User: The target is the CRISPR-associated endoribonuclease Cas2 from Tepidiforma: MDERWYAIAYDIPDNRRREALATWLEGWGERVQRSVFEFQLRPSEFARMLAGIRARIDPAVDQVRVYHLGARGYRSIEVPAGPPARPRPRWFIV
The starting design is an antibody Fv: VH: EVKLEESGAELVRPGASVTLSCAASGYTFTSFYMHWVKQPPVGGLEWIGTLFPGDDYTAYNQNFKGRATLTADKSSSTAYMELRSLTSEDSAVYYCTRLPRNTRSYSSSGSKSYWGQGTSVTVSS VL: DIQMTQSPSSLSASLGGKVTITCQSSQDVFGRVGWYQHKPGKGPRLLIHYADRLQPDIPSRFSGSGSGRDYSFSISNLEPEDTATYYCLQRFGYPRTFGAGTKLELK

Computed backbone of the complex, before any changes:
């Protein structure tokens, strides 16, 4: 599988647009903070998700940032509190 | 060690309301969606709605919109569902559940599904 | 709403046999399908996550597959404890929707 890692953060003042965007993103990935989602998607899935973002926002007032993390970037996410970004290894190798 | 402990059985009259509770432990309550599911005595499982306790976001099945209200108390890590205007069709077992994250390849607790034991609601005249 | 058409509604099967249950979604759900086992008096139990990911502690005789709109779930080497009702659940769109269920009985 050719899956890649993404994070999306947004700031959308309008409640209806914000809820619609959150609902769309929840189909593709996982909400890790109030306005931050993380994803593991094939490039074709990412393209569809991004198209849906564009359909749900008002570019004049809304802010959405898409971060392409890569596998290395994703593995390097530090989570001092909250849900972990990556699975725990089945065993630890020293 | 994730546990979802639901409130006890309810016997209520038609037209009344009931509030069911789901006490969560063993994980960060505010970081996962809590879902509610109905199991009627005849028929299959029906998703009622969800709440994200971190910011009180909710979404509801249209069949329950206006009659169900999902809330949470973060200090006690407890989710609540109020059902109003009950009819005999609301007689069912109700589950709270933490569904897995919408990601693929994880063996972490975030990839697992946890369910309460179910709360039986009986609506009778 | 995304409908999940699950078939068959019931099955009778022999010990040691194999059964297959299907769900077809009304639109692409991009693999966001879980398969649950439900026995009377207990909460549902997740068997397969994300169409084909076997959960920890679930025997390998359970399997899932599919993409797009078409998803399948199979149990091989059937055992008496497999008597239950099985459901698919799509987690791509809201509302989340279950299939109607498949009641499996062993002879």
């Amino acid at each position: 599988m050719d899956e890649r890692w993404y994070a999306i953060a947004y700031d959308i003042p309008d409640n209806r647009r914000r809820e619609a965007l959150a609902t769309w993103l929840e189909g593709w990935g996982e909400r890790v903070q109030r306005s931050v989602f993380e994803f593991q998607l094939r490039p074709s899935e990412f393209a569809r998700m991004l198209a849906g973002i564009r359909a749900r926002i008002d570019p004049a007032v809304d802010q959405v940032r898409v971060y392409h993390l890569g596998a290395r970037g994703y593995r390097s996410i530090e989570v001092p509190a909250g849900p972990p970004a990556r699975p725990r290894p089945r065993w630890f190798i020293v | 060690e994730v546990k979802l402990e639901e409130s006890g059985a309810e016997l209520v009259r038609p037209g009344a309301s009931v509030t069911l509770s789901c006490a969560a432990s063993g994980y960060t309550f505010t970081s996962f969606y809590m879902h509610w599911v109905k199991q009627p005595p005849v028929g299959g499982l029906e998703w009622i709605g969800t709440l994200f306790p971190g910011d009180d976001y909710t979404a509801y099945n249209q069949n329950f919109k206006g009659r169900a209200t999902l809330t949470a108390d973060k200090s006690s890590s407890t989710a609540y569902m109020e059902l109003r205007s009950l009819t005999s069709e609301d007689s069912a077992v109700y589950y709270c559940t933490r569904l897995p994250r919408n990601t693929r390849s994880y063996s972490s607790s975030g990839s697992k599904s946890y369910w309460g034991q179910g709360t039986s609601v009986t609506v009778s005249s | 709403d995304i409908q999940m058409t699950q078939s068959p509604s019931s099955l009778s099967a022999s010990l040691g046999g194999k059964v297959t249950i299907t769900c077809q979604s009304s639109q692409d759900v991009f693999g966001r399908v879980g398969w649950y086992q439900h026995k009377p008096g207990k909460g549902p139990r997740l068997l397969i996550h994300y169409a084909d990911r076997l959960q920890p502690d679930i025997p390998s005789r359970f399997s899932g597959s599919g993409s797009g709109r078409d998803y399948s779930f199979s149990i091989s080497n059937l055992e008496p404890e497999d008597t239950a009702t099985y459901y698919c659940l799509q987690r791509f769109g809201y509302p989340r929707t279950f299939g109607a269920g498949t009641k499996l009985e062993l002879k």
How does it sit on the target?

Expert: All structures and outcomes here come from computational prediction, not measurement. Numbering runs sequentially along each chain. Heavy-chain Y33, F52 and D55 gather around target R31, while heavy-chain N102 hydrogen-bonds to the backbone of target E26, G27 and E30. Light-chain F30, R32 and F92 surround target W28, and heavy-chain S31 and F32 rest on target P83.

User: Heavy-chain T103, in CDR-H3, only grazes target E30. Is binding preserved in the T103->I variant?

Expert: Preserved and improved, by prediction, so this design becomes the incumbent. Isoleucine packs against target W5, E30, E38 and Q40, and heavy-chain S105 now reaches target W5 too. A larger nonpolar side chain probably covers strand surface that threonine leaves open.

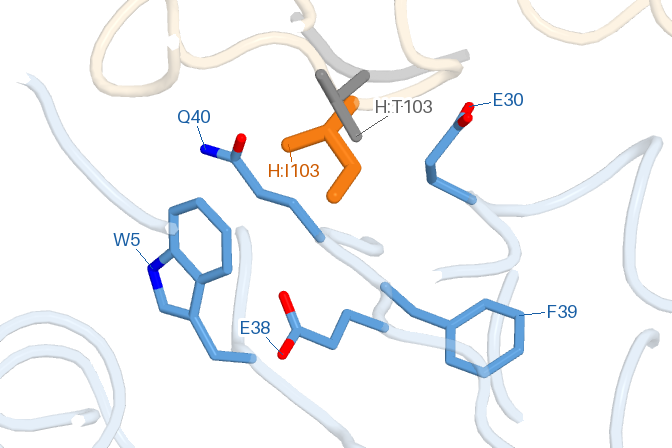
Heavy-chain T103->I beside target W5, E30, E38 and Q40, with the old side chain gray, the new one orange and target residues blue. The close-ups each come from a single predicted structure, whose polar contacts are dashed; a bond that most other predictions lack is treated as absent in the text.

User: Heavy-chain S107 brushes target P87. Tell me whether S107->Y gains or loses affinity.

Expert: Neither; predicted affinity is about the same, and the incumbent stays. Tyrosine lies against target P89, but heavy-chain S105 leaves target W5, so the gain and loss may cancel.

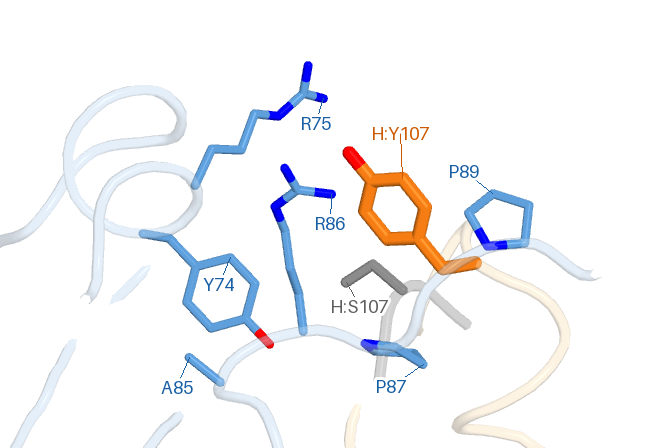
Heavy-chain S107->Y near target P87 and P89.

User: Heavy-chain R104 packs against target E3 and forms a salt bridge with it. Which direction does binding move with R104->L?

Expert: Downward in the model, so R104 stays. Leucine only skims target W5 and Q40, and heavy-chain Y33 and F52 lose contacts with target R31. Both the missing charge pair and that wider loosening could contribute.

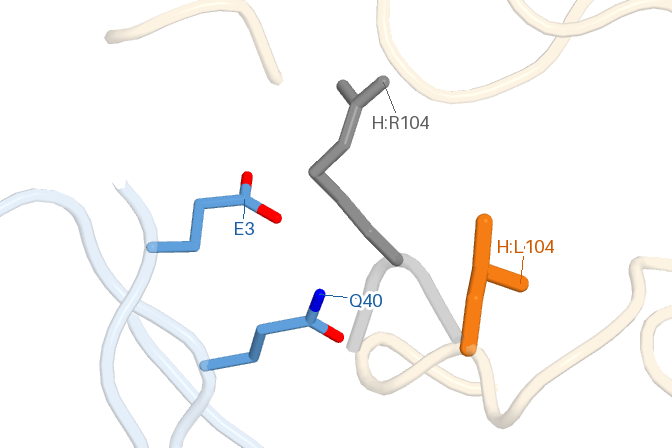
Heavy-chain R104->L near target E3 and Q40.

User: Heavy-chain Y57, in CDR-H2, leans on target E19 and hydrogen-bonds to target T23. Briefly: Y57->R and binding?

Expert: The edit is predicted to improve it and is carried forward. Arginine keeps the bond to target T23 and forms a salt bridge with target E26, which light-chain R96 gives up. A positive charge seems to suit this acidic helix face, despite target R31 nearby.

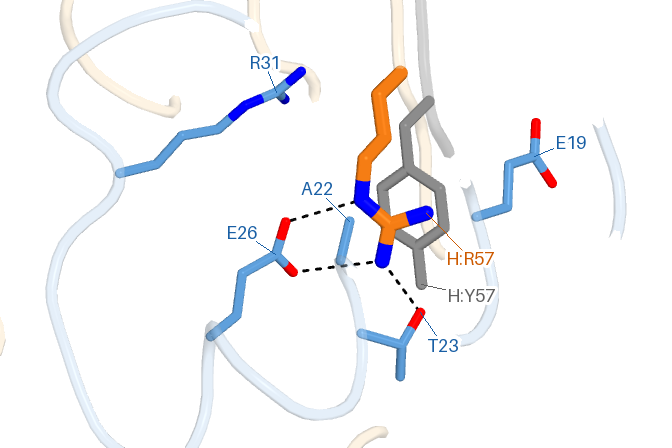
Heavy-chain Y57->R near target E19, T23, E26 and R31.

User: Light-chain F30 lies against target W28 and R48. Does F30->N improve binding?

Expert: No, it makes predicted binding much worse, so F30 stays. Asparagine still touches target W28 and hydrogen-bonds to target R48, and new salt bridges appear elsewhere. These polar gains apparently cannot replace a broad aromatic face against tryptophan and arginine.

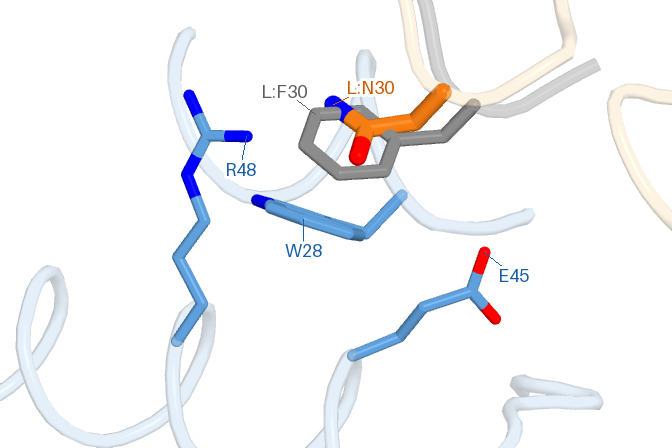
Light-chain F30->N beside target W28 and R48.

User: Heavy-chain Y106 makes glancing contact with target Y74 and P87. Does binding survive Y106->S?

Expert: Yes, it is essentially preserved in the model, and the incumbent is unchanged. Serine has no lasting contact with the target, which suggests the ring contributes little in this design.

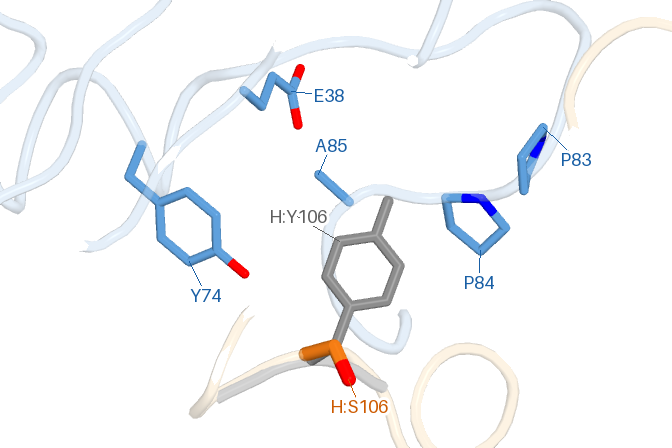
Heavy-chain Y106->S near target Y74, P83, P84 and A85.

User: Heavy-chain D55 has a salt bridge with target R31 and packs against target R34. Does D55->I gain or lose affinity?

Expert: It gains predicted affinity and becomes the incumbent. Isoleucine packs against both arginines, and light-chain R96 picks up a hydrogen bond to the backbone of target E26. Arginine has a hydrocarbon stem as well as a charged tip, and nonpolar contact may be worth more here than a salt bridge competing with water.

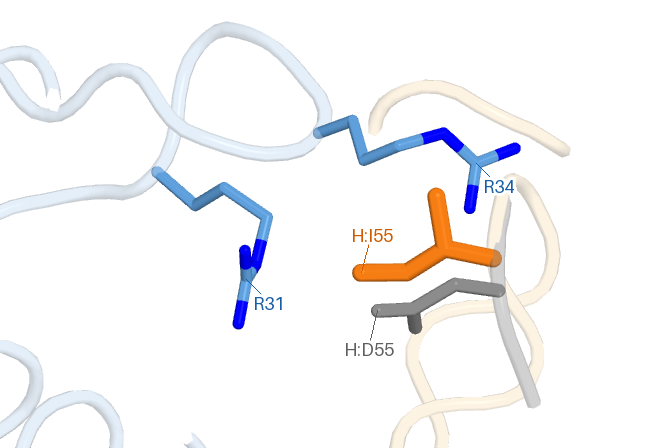
Heavy-chain D55->I beside target R31 and R34.

User: With heavy-chain I55 resting on those two target arginines, which way does binding move with I55->Q?

Expert: Downward, by prediction, so I55 stays. Glutamine touches and hydrogen-bonds to target R34 but no longer packs against target R31. The new bond probably fails to repay that lost cover.

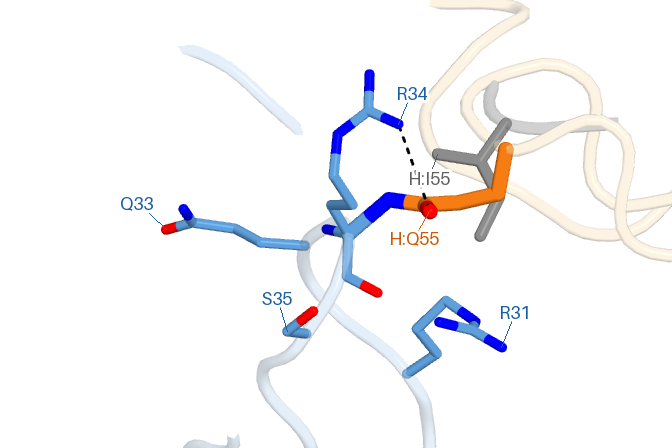
Heavy-chain I55->Q near target R31 and R34.

User: In the incumbent, heavy-chain R57 forms salt bridges with target E19 and E26 and hydrogen-bonds to target T23. Briefly: the reversion R57->Y and binding?

Expert: It sharply impairs modelled binding, and R57 is kept. Tyrosine makes only faint contact with target T23 and R31, while heavy-chain Y33 stops packing against target R31. Arginine now comes out ahead in two backgrounds, which supports charge pairing as the reason.

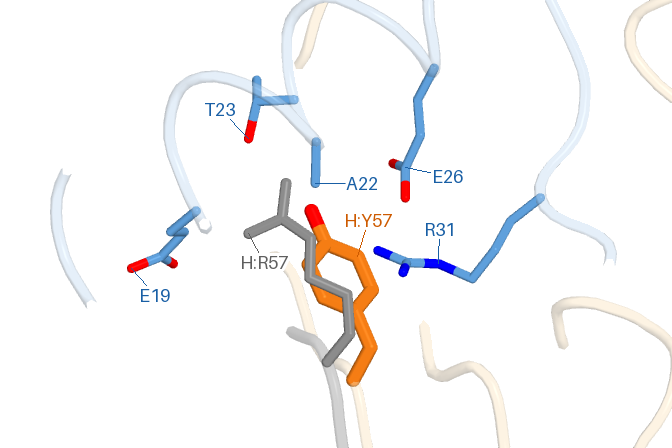
Heavy-chain R57->Y near target E19, T23, E26 and R31.

User: Heavy-chain S31 sits against target P83. Does S31->G improve binding?

Expert: No, the prediction is roughly neutral, and S31 remains. Glycine hardly reaches target R31 and P83, but heavy-chain T28 moves onto that proline, perhaps making up the difference.

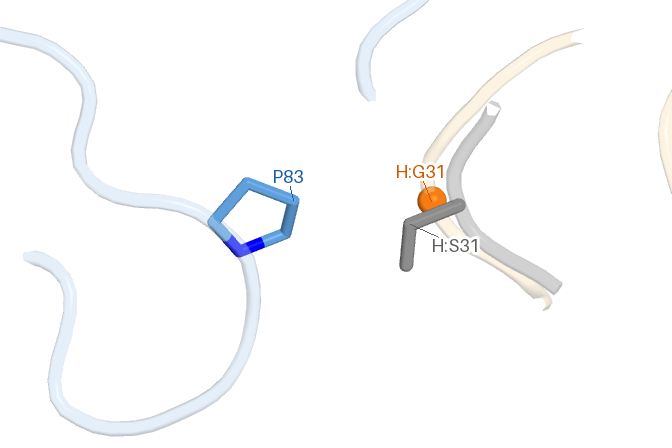
Heavy-chain S31->G beside target P83.

User: Heavy-chain I55 contacts target R31 and R34, and heavy-chain I103 contacts target W5, E30 and E38. Is binding preserved with I55->D/I103->S?

Expert: No, it is predicted to be greatly reduced, and both isoleucines stay. Aspartate restores the salt bridge with target R31, while serine just brushes target Q40. Two nonpolar contacts disappear together. Earlier designs favor isoleucine at each position, so both edits plausibly contribute, in unknown shares.

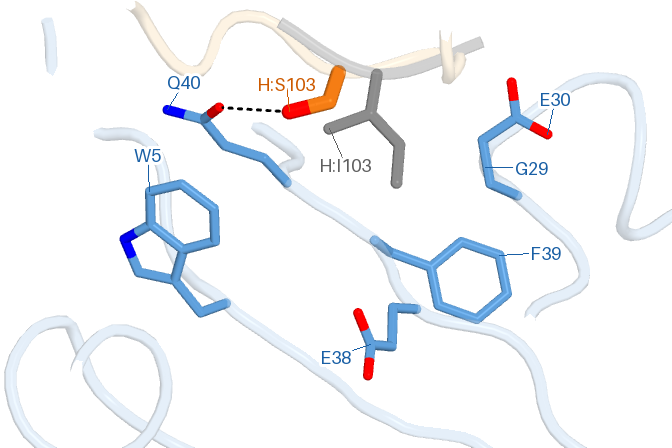
Heavy-chain I103->S, one edit of the pair, near target W5, E30, E38 and Q40.

User: Take heavy-chain I55 alone, still against target R31 and R34. Tell me whether I55->E gains or loses affinity.

Expert: It loses affinity in the model, so the incumbent stands. Glutamate packs against target R34 and forms a salt bridge there, but leaves target R31. As with aspartate, opposite charge seems to offer less than nonpolar contact with both arginines.

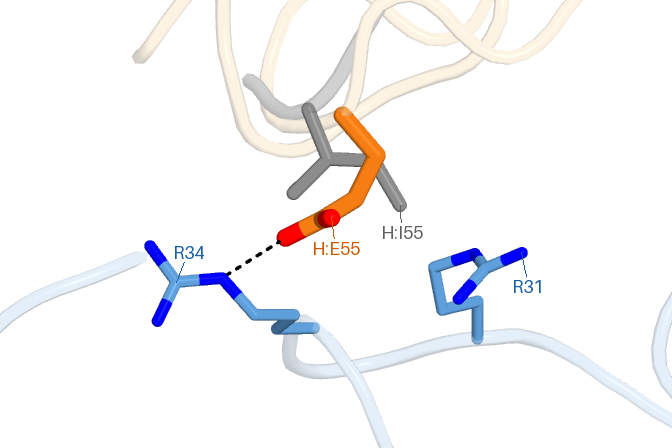
Heavy-chain I55->E beside target R31 and R34.

User: From the same heavy-chain isoleucine on the arginine pair, where does binding go with I55->W?

Expert: Steeply downward, by prediction, and I55 is retained. Tryptophan contacts target R31, Q33 and R34, yet heavy-chain Y33 loses its packing against target R31, and light-chain R96 its bond to target E26. The bulky ring probably unsettles its neighbors, so size appears to matter alongside nonpolar character.

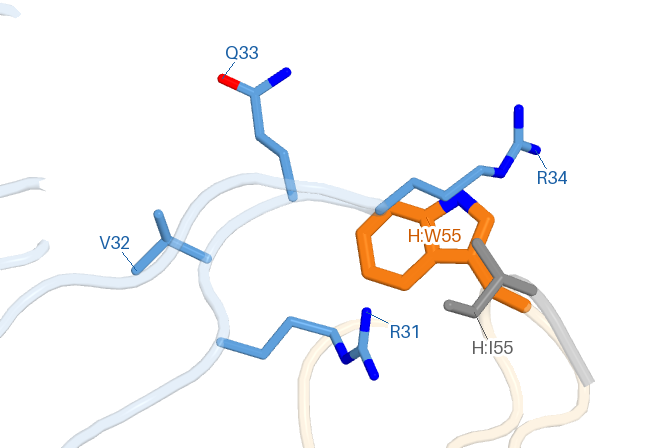
Heavy-chain I55->W near target R31, Q33 and R34.

User: Heavy-chain I55 lies on target R31 and R34, and heavy-chain S107 now rests on target P87. Briefly: I55->R/S107->P and binding?

Expert: The pair severely impairs predicted binding, and neither edit is kept. The new arginine touches target R34 but brings its charge close to target R18, R31 and R34. Proline makes no stable contact with the target. Repulsion is a plausible cause, though proline may also reshape CDR-H3, and this design cannot separate the two.

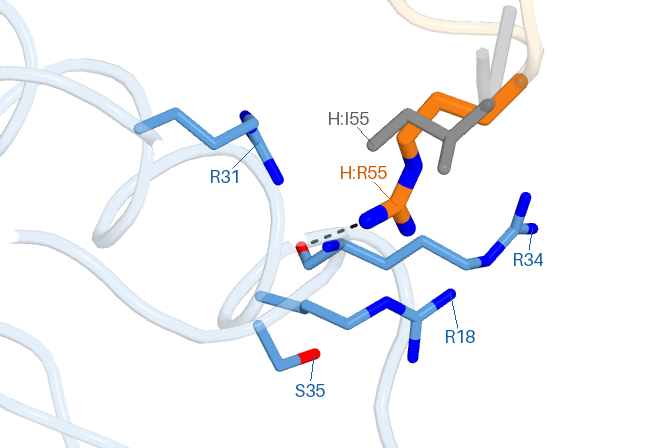
Heavy-chain I55->R, one edit of the pair, near target R18, R31 and R34.

User: Light-chain F92 covers target G27 and W28. Does F92->G improve binding?

Expert: No, the prediction is far worse, so F92 stays. The complex is too uncertain to describe new contacts. Target G27 has no side chain, which lets a ring lie close to the helix, and removing that ring presumably costs an anchor.

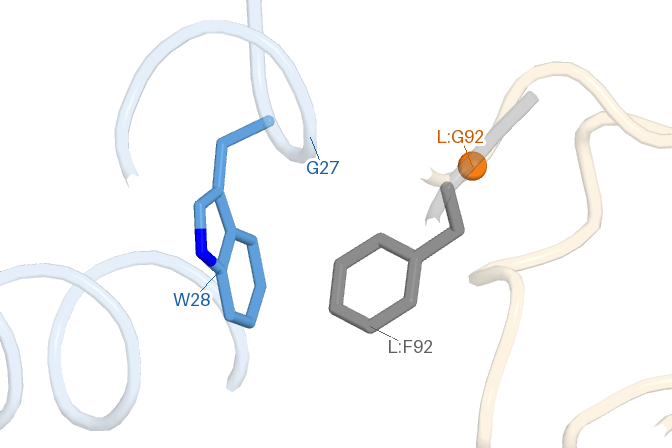
Light-chain F92->G near target G27 and W28.

User: Light-chain Y50 only just reaches target Q40. Is binding preserved in the Y50->K variant?

Expert: No, modelled binding is reduced, and Y50 remains. Lysine and light-chain R53 both form salt bridges with target E3, but light-chain R32 stops packing against target W28. Contact with that tryptophan may matter more than the added charge pairs.

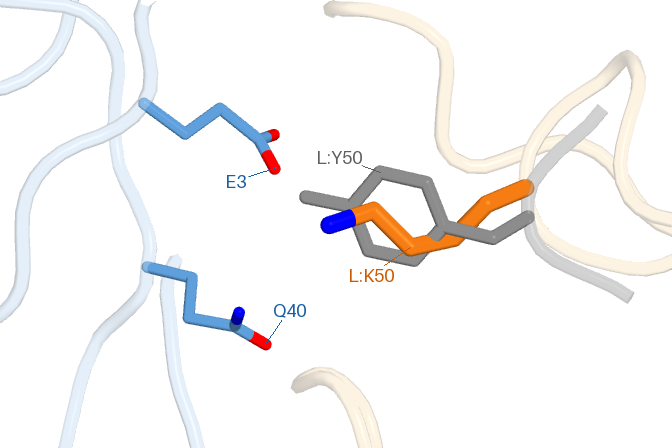
Light-chain Y50->K near target E3 and Q40.

User: Heavy-chain L99 has no consistent contact with the target, and heavy-chain S107 rests on target P87. Does L99->W/S107->Y gain or lose affinity?

Expert: It gains predicted affinity, and both edits are carried forward. Tryptophan also makes no regular target contact, while tyrosine packs against target P87. Heavy-chain T28 gains contact with target P83, and heavy-chain N102 with target G29. Tryptophan might brace CDR-H3, but the contacts leave the gain largely unexplained. S107->Y alone is neutral in an earlier background and L99->W is never tried alone, so neither can take the credit.

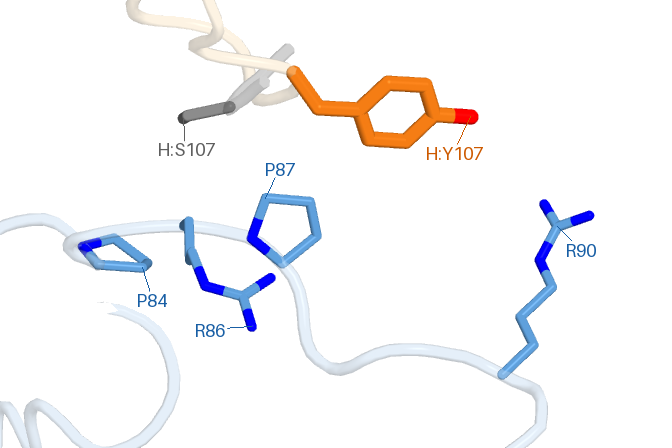
Heavy-chain S107->Y, one edit of the pair, near target P84, R86, P87 and R90.

User: Which design is best overall?

Expert: That last one, with heavy-chain D55->I/Y57->R/L99->W/T103->I/S107->Y and the original light chain. It is predicted to bind far better than the start, and its interface is modelled with confidence.
Its sequence is: VH: EVKLEESGAELVRPGASVTLSCAASGYTFTSFYMHWVKQPPVGGLEWIGTLFPGIDRTAYNQNFKGRATLTADKSSSTAYMELRSLTSEDSAVYYCTRWPRNIRSYYSSGSKSYWGQGTSVTVSS VL: DIQMTQSPSSLSASLGGKVTITCQSSQDVFGRVGWYQHKPGKGPRLLIHYADRLQPDIPSRFSGSGSGRDYSFSISNLEPEDTATYYCLQRFGYPRTFGAGTKLELK

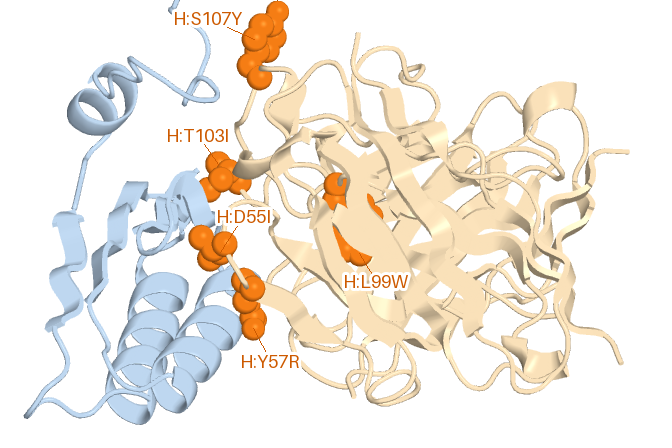
The whole final complex, with the target pale blue, the binder pale orange and side chains that differ from the start as orange spheres.

User: What does this target want from a binder?

Expert: The predictions favor aromatic cover around target G27, W28 and R48, supplied by light-chain F30 and F92. They favor a medium-sized nonpolar side chain at heavy-chain 55, against target R31 and R34, and another at heavy-chain 103, over target W5 and E30. Isoleucine is the best residue tried at both.

Positive charge is favored at heavy-chain 57, facing target E19, T23 and E26. Arginine also beats leucine at heavy-chain 104, although its salt bridge with target E3 comes and goes. Heavy-chain Y33 and N102 and light-chain R32 and Y94 make central hydrogen bonds, but their importance is untested. Heavy-chain 31, 106 and 107, near the target's proline-rich tail, tolerate the single edits tried, while W99 and Y107 are supported only as a pair.

The predictions argue against stripping the rings around target W28, placing polar, charged or very bulky residues at heavy-chain 55, and adding salt bridges at the expense of close packing.